Designing a minibinder against an Actinomycetes NIPSNAP protein

How do you grip a surface where small nonpolar side chains lie among acidic ones? This largely helical site on a NIPSNAP protein from Actinomycetes asks a binder to cover valine, alanine and proline while leaving nearby charges with water or a partner. Both the structures and the changes in binding described here come from computation, not measurement.

Target sequence: MKFELRTYRASDGKMPALLARFTDHTLAIFARHGMHSVGYWLREDDPSVLVYLLWHEGDPAKNWSDFKVDPDWVAARSASEVDGSLTASIEATFLDPVEALAVGDLPTK

Starting minibinder, 70 residues: MTLAEIVSRIFRAIRSGELTFDEAAPRMETELERYFEENGISPESQERIRRNIRAAAEEMRERLRRRRRQ

In silico complex, binder last:
Amino acid sequence: MKFELRTYRASDGKMPALLARFTDHTLAIFARHGMHSVGYWLREDDPSVLVYLLWHEGDPAKNWSDFKVDPDWVAARSASEVDGSLTASIEATFLDPVEALAVGDLPTK
Amino acid sequence: MTLAEIVSRIFRAIRSGELTFDEAAPRMETELERYFEENGISPESQERIRRNIRAAAEEMRERLRRRRRQ
Repeated sequence: MKFELRTYRASDGKMPALLARFTDHTLAIFARHGMHSVGYWLREDDPSVLVYLLWHEGDPAKNWSDFKVDPDWVAARSASEVDGSLTASIEATFLDPVEALAVGDLPTK
Repeated sequence: MTLAEIVSRIFRAIRSGELTFDEAAPRMETELERYFEENGISPESQERIRRNIRAAAEEMRERLRRRRRQ
């Protein structure tokens, strides 16, 4: 099991469209590929930056590969970017849980 | 037909095996050209959308090749 911290910088003026793509499409597509949302946040000091945490069932590389070719994802990305890319940059960092500090209902196994 | 409907329908047909990539490519191009003309999509946006679709198609093609060879 792997956790993945992702940091998106929205293109200028595109954060509302980026968030809408997550709510209307991305979250559901993530879930059917074993990519489960922990939470989504905007940076308080720079709300053009979206930070979110996923945990992956199975292999993250396989999950991303399957996600990237999902017809619903390809369609949503194409439609949402008719007026330009929604993101200026994306960073990703994989994380291992520290079980001794676990809180809430997050998976630990 | 919306852009999302065009892209989703053709990608589903490729994934299911109903269309080969050679059959799907000209159909996708024809549908995209019609959509772009009808909706006044800028040349920059057209190229970005085509590039993203092409990248996704190539990823799917590689996955299908790997499965057949294994």

The binder's helix 1 lies against the target from P71 to S78, while helix 3 reaches from target S65 to the loop around V82. Below, residues numbered 65 or higher are the target's, and the rest are the binder's. Each mutant is made from, and compared with, the baseline, meaning the best design so far.

What does R48D+R63E do in helix 3?

Result: Predicted binding is weaker. Binder R48 hydrogen-bonds to the target's E81 backbone and touches G84 and S85, whereas D48 only grazes V82. E63 keeps the hydrogen bond to target S65 but loses the salt bridge to D66. Added negative charge may suit this acidic surface poorly, though the replacements are not separated here.

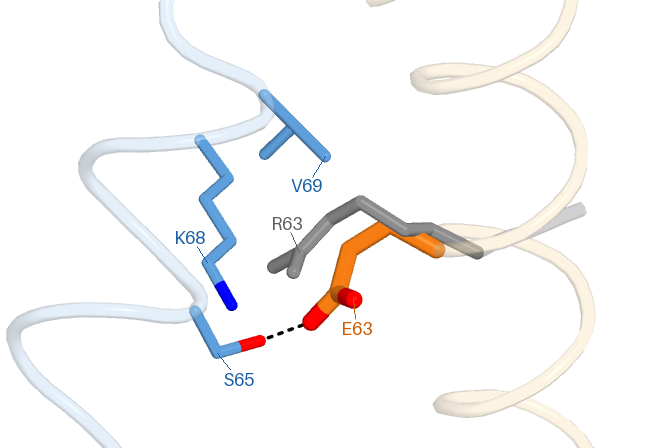
R63E near target S65, K68 and V69, with the old binder laid onto the new pose, the old side chain gray, the new orange and target residues blue. Dashes in these pictures mark polar contacts in a single prediction; some don't hold up in repeat predictions, and the text doesn't count them.

How does S8W in helix 1 fare?

Result: Predicted binding is far weaker. The serine only brushes target P71, D72 and A75, and with tryptophan the binder cannot be placed reliably. There is probably too little room for the indole ring.

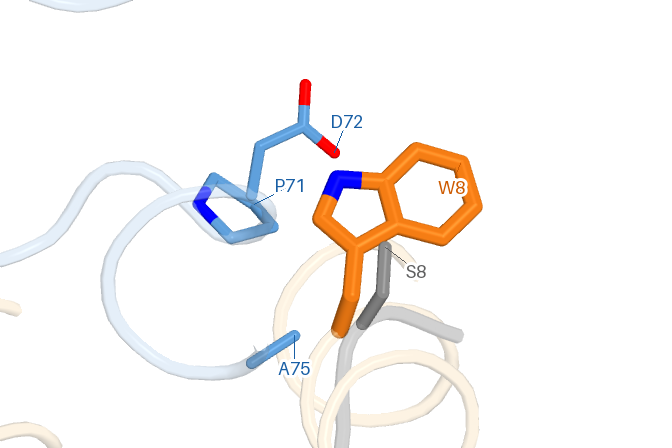
S8W laid onto the earlier pose, beside target P71, D72 and A75.

What about I41E+R63E, in a loop and helix 3?

Result: Predicted binding is about the same, and the baseline stays. Position 41 leaves target V82, and the salt bridge to D66 again disappears. The binder shifts, loosening helix 1 contacts, but R48 pairs with target D83 and N52 hydrogen-bonds to the S78 backbone, which may compensate.

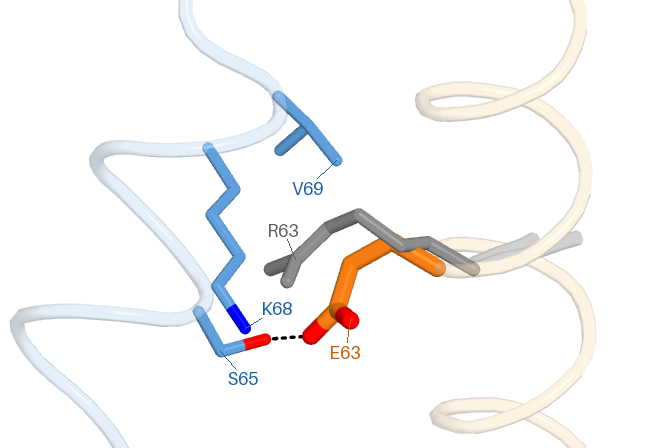
R63E near target S65, K68 and V69, with the old binder laid onto the new pose.

What happens with A56L in helix 3?

Result: The mutant is predicted to bind much more weakly. Alanine rests against target V74, while leucine leaves the arrangement of the complex uncertain. A larger side chain at such close quarters may push the helices apart.

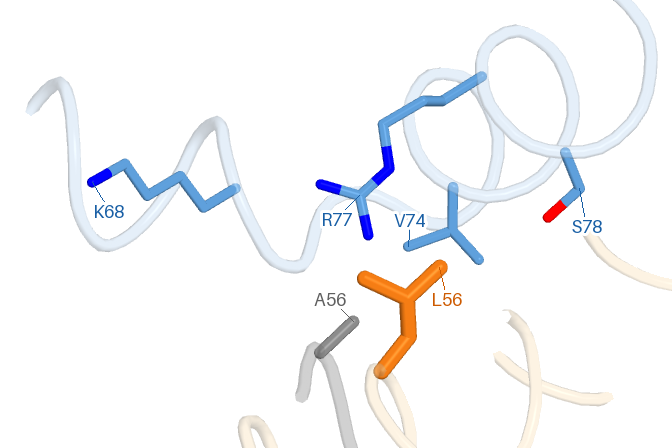
A56L with target K68, V74, R77 and S78.

How does S8T+I53V, in helices 1 and 3, compare?

Result: Predicted binding weakens sharply. Binder S8 lightly touches the target around D72, as I53 does at V74 and S78, yet the mutant has no dependable placement. Such faint contacts do not explain the loss.

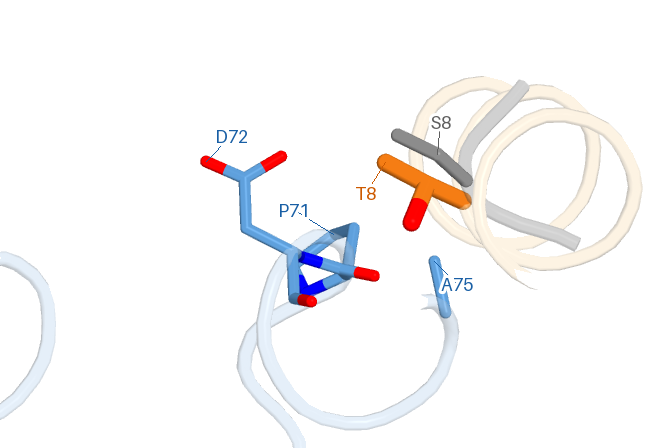
S8T laid onto the earlier pose, near target P71, D72 and A75.

What follows from L3R+R12G in helix 1?

Result: Far weaker binding is predicted. In the baseline, L3 meets target S78, and R12 covers P71 and pairs with D72. The mutant finds no convincing fit. Burying a charge, removing a salt bridge and loosening the helix with glycine could each contribute.

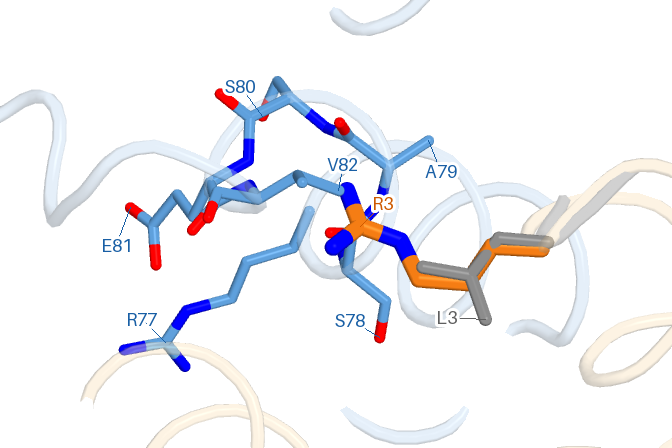
L3R laid onto the earlier pose, alongside target R77 through V82.

What is the effect of E59S+M60F in helix 3?

Result: Predicted binding is much weaker. Both original residues lean on target V69, and E59 hydrogen-bonds to S65. How the mutant would sit is unclear; serine may be too short, or phenylalanine too bulky.

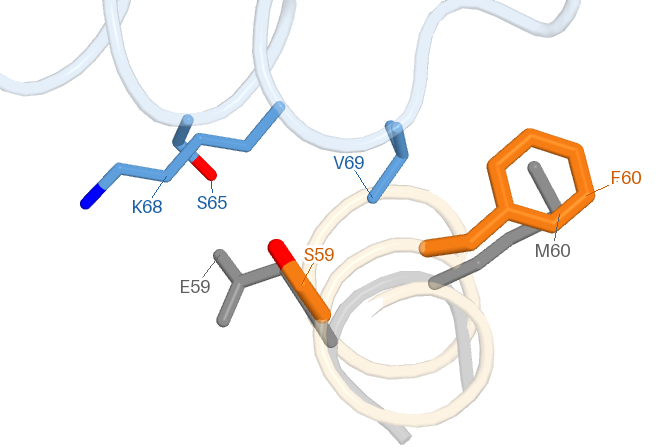
E59S+M60F laid onto the earlier pose, with target S65, K68 and V69.

How does helix 1 take L3F+V7P?

Result: Predicted binding becomes far weaker. Binder L3 contacts target S78 and V7 covers V74 and A75, but no reliable complex emerges once they are replaced. Proline lacks a backbone NH and may distort the helix, although phenylalanine could also matter.

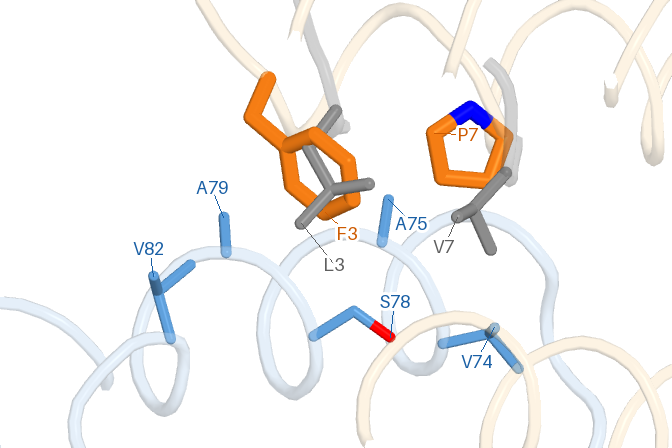
L3F+V7P with target V74, A75, S78, A79 and V82.

What comes of R12I+E59K, in helices 1 and 3?

Result: Binding is predicted to be much weaker, and the binder's position is uncertain. Isoleucine cannot reproduce R12's salt bridge to target D72, and lysine reverses the charge of a residue that meets S65 and V69. Either could be responsible.

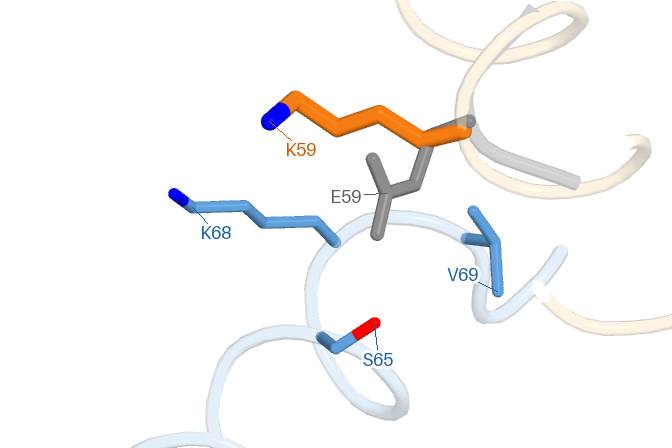
E59K laid onto the earlier pose, near target S65, K68 and V69.

What does M60T do in helix 3?

Result: Predicted binding is stronger, and M60T enters the baseline. Methionine presses on target V69, whereas threonine hardly reaches it, and binder R15 gains a hydrogen bond to the V69 backbone. The shorter side chain may let the surrounding surfaces settle together.

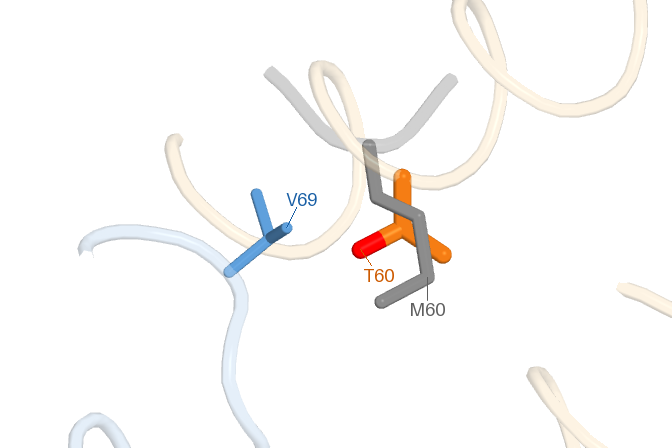
M60T beside target V69.

How does L3F+V7A in helix 1 fare?

Result: Predicted binding is far weaker. L3 against target S78 and V7 against V74 and A75 give way to an unresolved interface. Alanine may leave a gap, and phenylalanine may crowd its neighbors. Both mutants containing L3F fare badly, but neither isolates it.

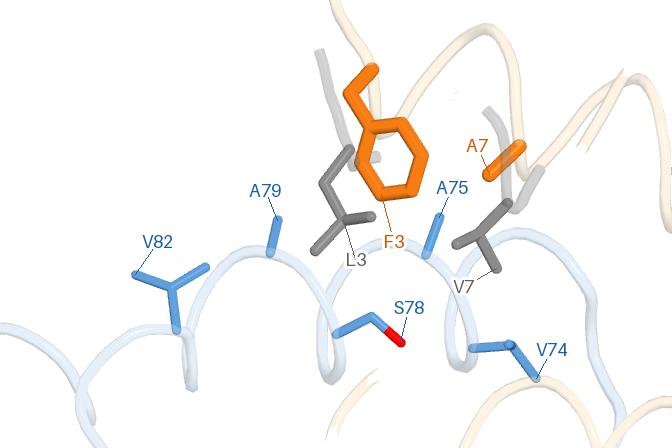
L3F+V7A with target V74, A75, S78, A79 and V82.

What about N52W+E59L in helix 3?

Result: Much weaker binding is predicted, with no trustworthy placement. Binder N52 lies against target R77, and E59 hydrogen-bonds to S65. Large nonpolar replacements may suit these polar partners poorly.

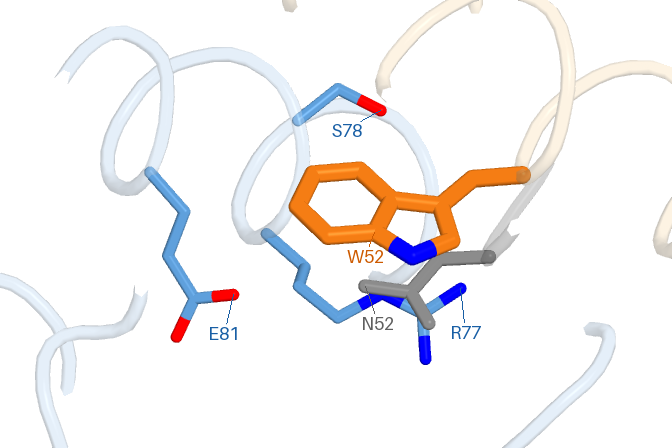
N52W with target R77, S78 and E81.

What happens with V7I+R63Y, in helices 1 and 3?

Result: Predicted binding is far stronger, and both replacements join the baseline. I7 covers target V74 and A75 as valine does, with an extra carbon. Y63 trades arginine's salt bridge to D66 and hydrogen bond to S65 for a hydrogen bond to D66, while lying across S65, D66 and V69. Elsewhere, binder L3 moves from target S78 to A79, S45 bonds to D83, and R48 switches from the E81 backbone to that of V82. Fuller packing plausibly helps, but the credit belongs to the pair.

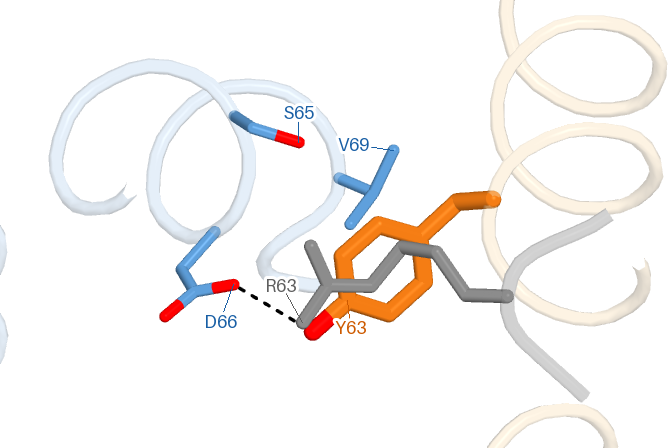
R63Y with target S65, D66 and V69.

How does L3K+I49V, in helices 1 and 3, compare?

Result: Predicted binding weakens greatly. K3 retains leucine's contact with target A79, adds a hydrogen bond to its backbone and reaches V82, which the smaller V49 still touches. The contacts alone do not explain the loss; partly burying lysine's charge may be costly.

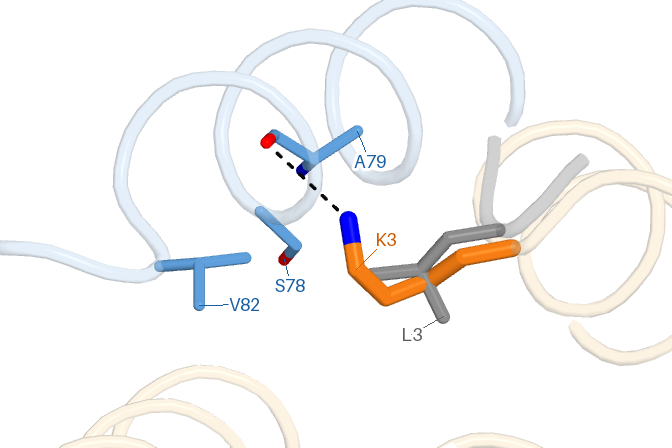
L3K with target S78, A79 and V82.

What is the effect of I49L+E59Q in helix 3?

Result: Stronger binding is predicted, so both are carried forward. L49 keeps isoleucine's contact with target V82 and also reaches S78, while binder S45 now nestles against V82. Q59, like the glutamate in the preceding baseline, only skims K68 and V69. Leucine's shape may fit better, though removing a negative charge could also help.

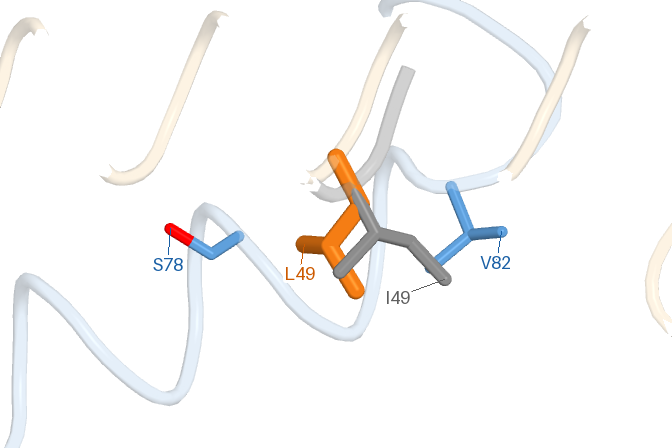
I49L with target S78 and V82.

What follows from R15M+P26A, in helices 1 and 2?

Result: Predicted binding hardly changes, and neither is kept. M15 still touches target P71 but loses arginine's hydrogen bond to the V69 backbone, suggesting that bond is dispensable here. Position 26 has no consistent target contact either way.

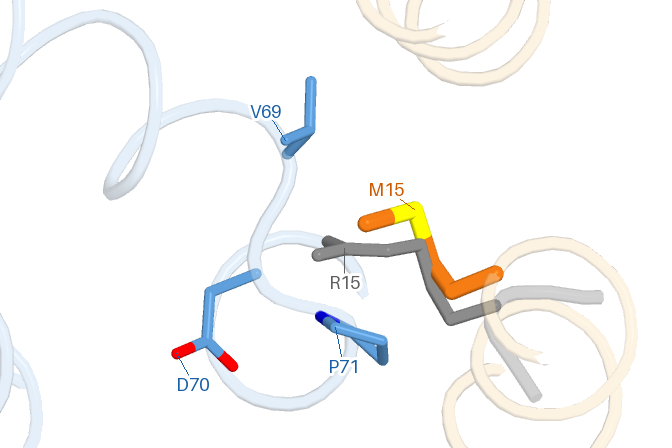
R15M with target V69, D70 and P71.

What does S8A+R48Q do, in helices 1 and 3?

Result: Predicted binding is essentially level, and the baseline stands. A8 touches the target as lightly as serine. Q48 rests on target V82, but positions 45 and 48 lose their hydrogen bonds to its backbone. New bonds from binder N52 to the backbone of S78 and E81 may offset this.

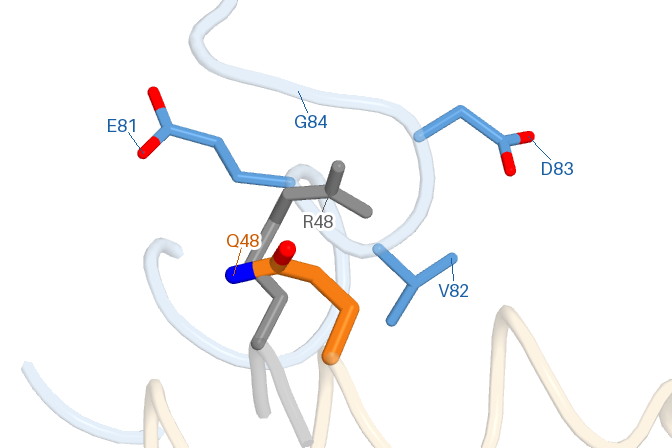
R48Q with target E81, V82, D83 and G84.

What comes of L3I+R48L, in helices 1 and 3?

Result: Predicted binding is far weaker. I3 nearly loses leucine's contact with target A79. L48 touches V82 and D83 but cannot supply arginine's hydrogen bond to the V82 backbone. Poorer packing at position 3 or a nonpolar group against D83 could explain the drop.

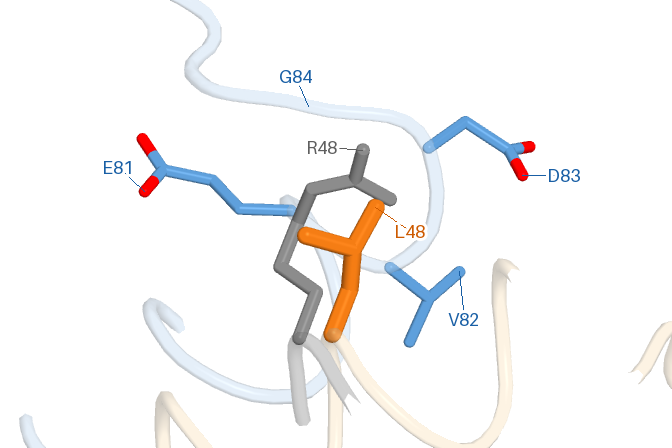
R48L with target E81, V82, D83 and G84.

The best design overall carries V7I+I49L+E59Q+M60T+R63Y. It is predicted to bind far more strongly than the start, with a confidently modelled interface.

Final sequence: MTLAEIISRIFRAIRSGELTFDEAAPRMETELERYFEENGISPESQERLRRNIRAAAEQTREYLRRRRRQ

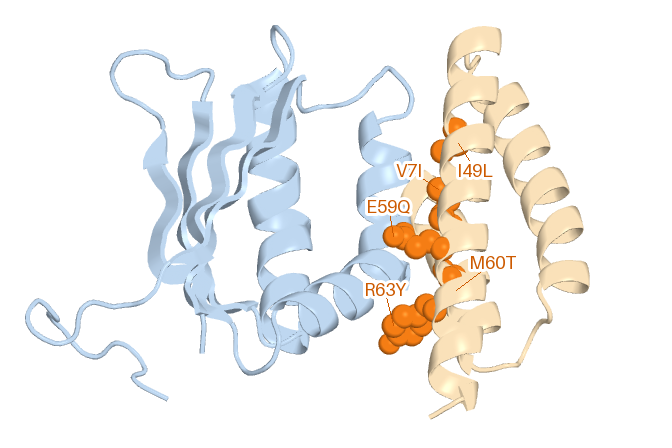
The final complex, with the target pale blue, the binder pale orange and side chains that differ from the start as orange spheres.

The predictions favor closely fitted nonpolar side chains bordered by polar ones. On binder helix 1, L3, A4, I7 and F11 cover target P71, V74, A75 and A79, while R12 pairs with D72. On helix 3, they favor leucine at 49 against target S78 and V82, small residues at 56 and 60, and tyrosine at 63 beside D66, with S45 and R48 offering hydrogen bonds to the V82 loop. The evidence for I7, L49, Q59 and Y63 comes only from paired replacements.

The clearest thing to avoid is bulk at binder positions 8 and 56. Paired mutants also argue, less directly, against replacing L3 or R12, putting proline or alanine at 7, and making 48 acidic or nonpolar.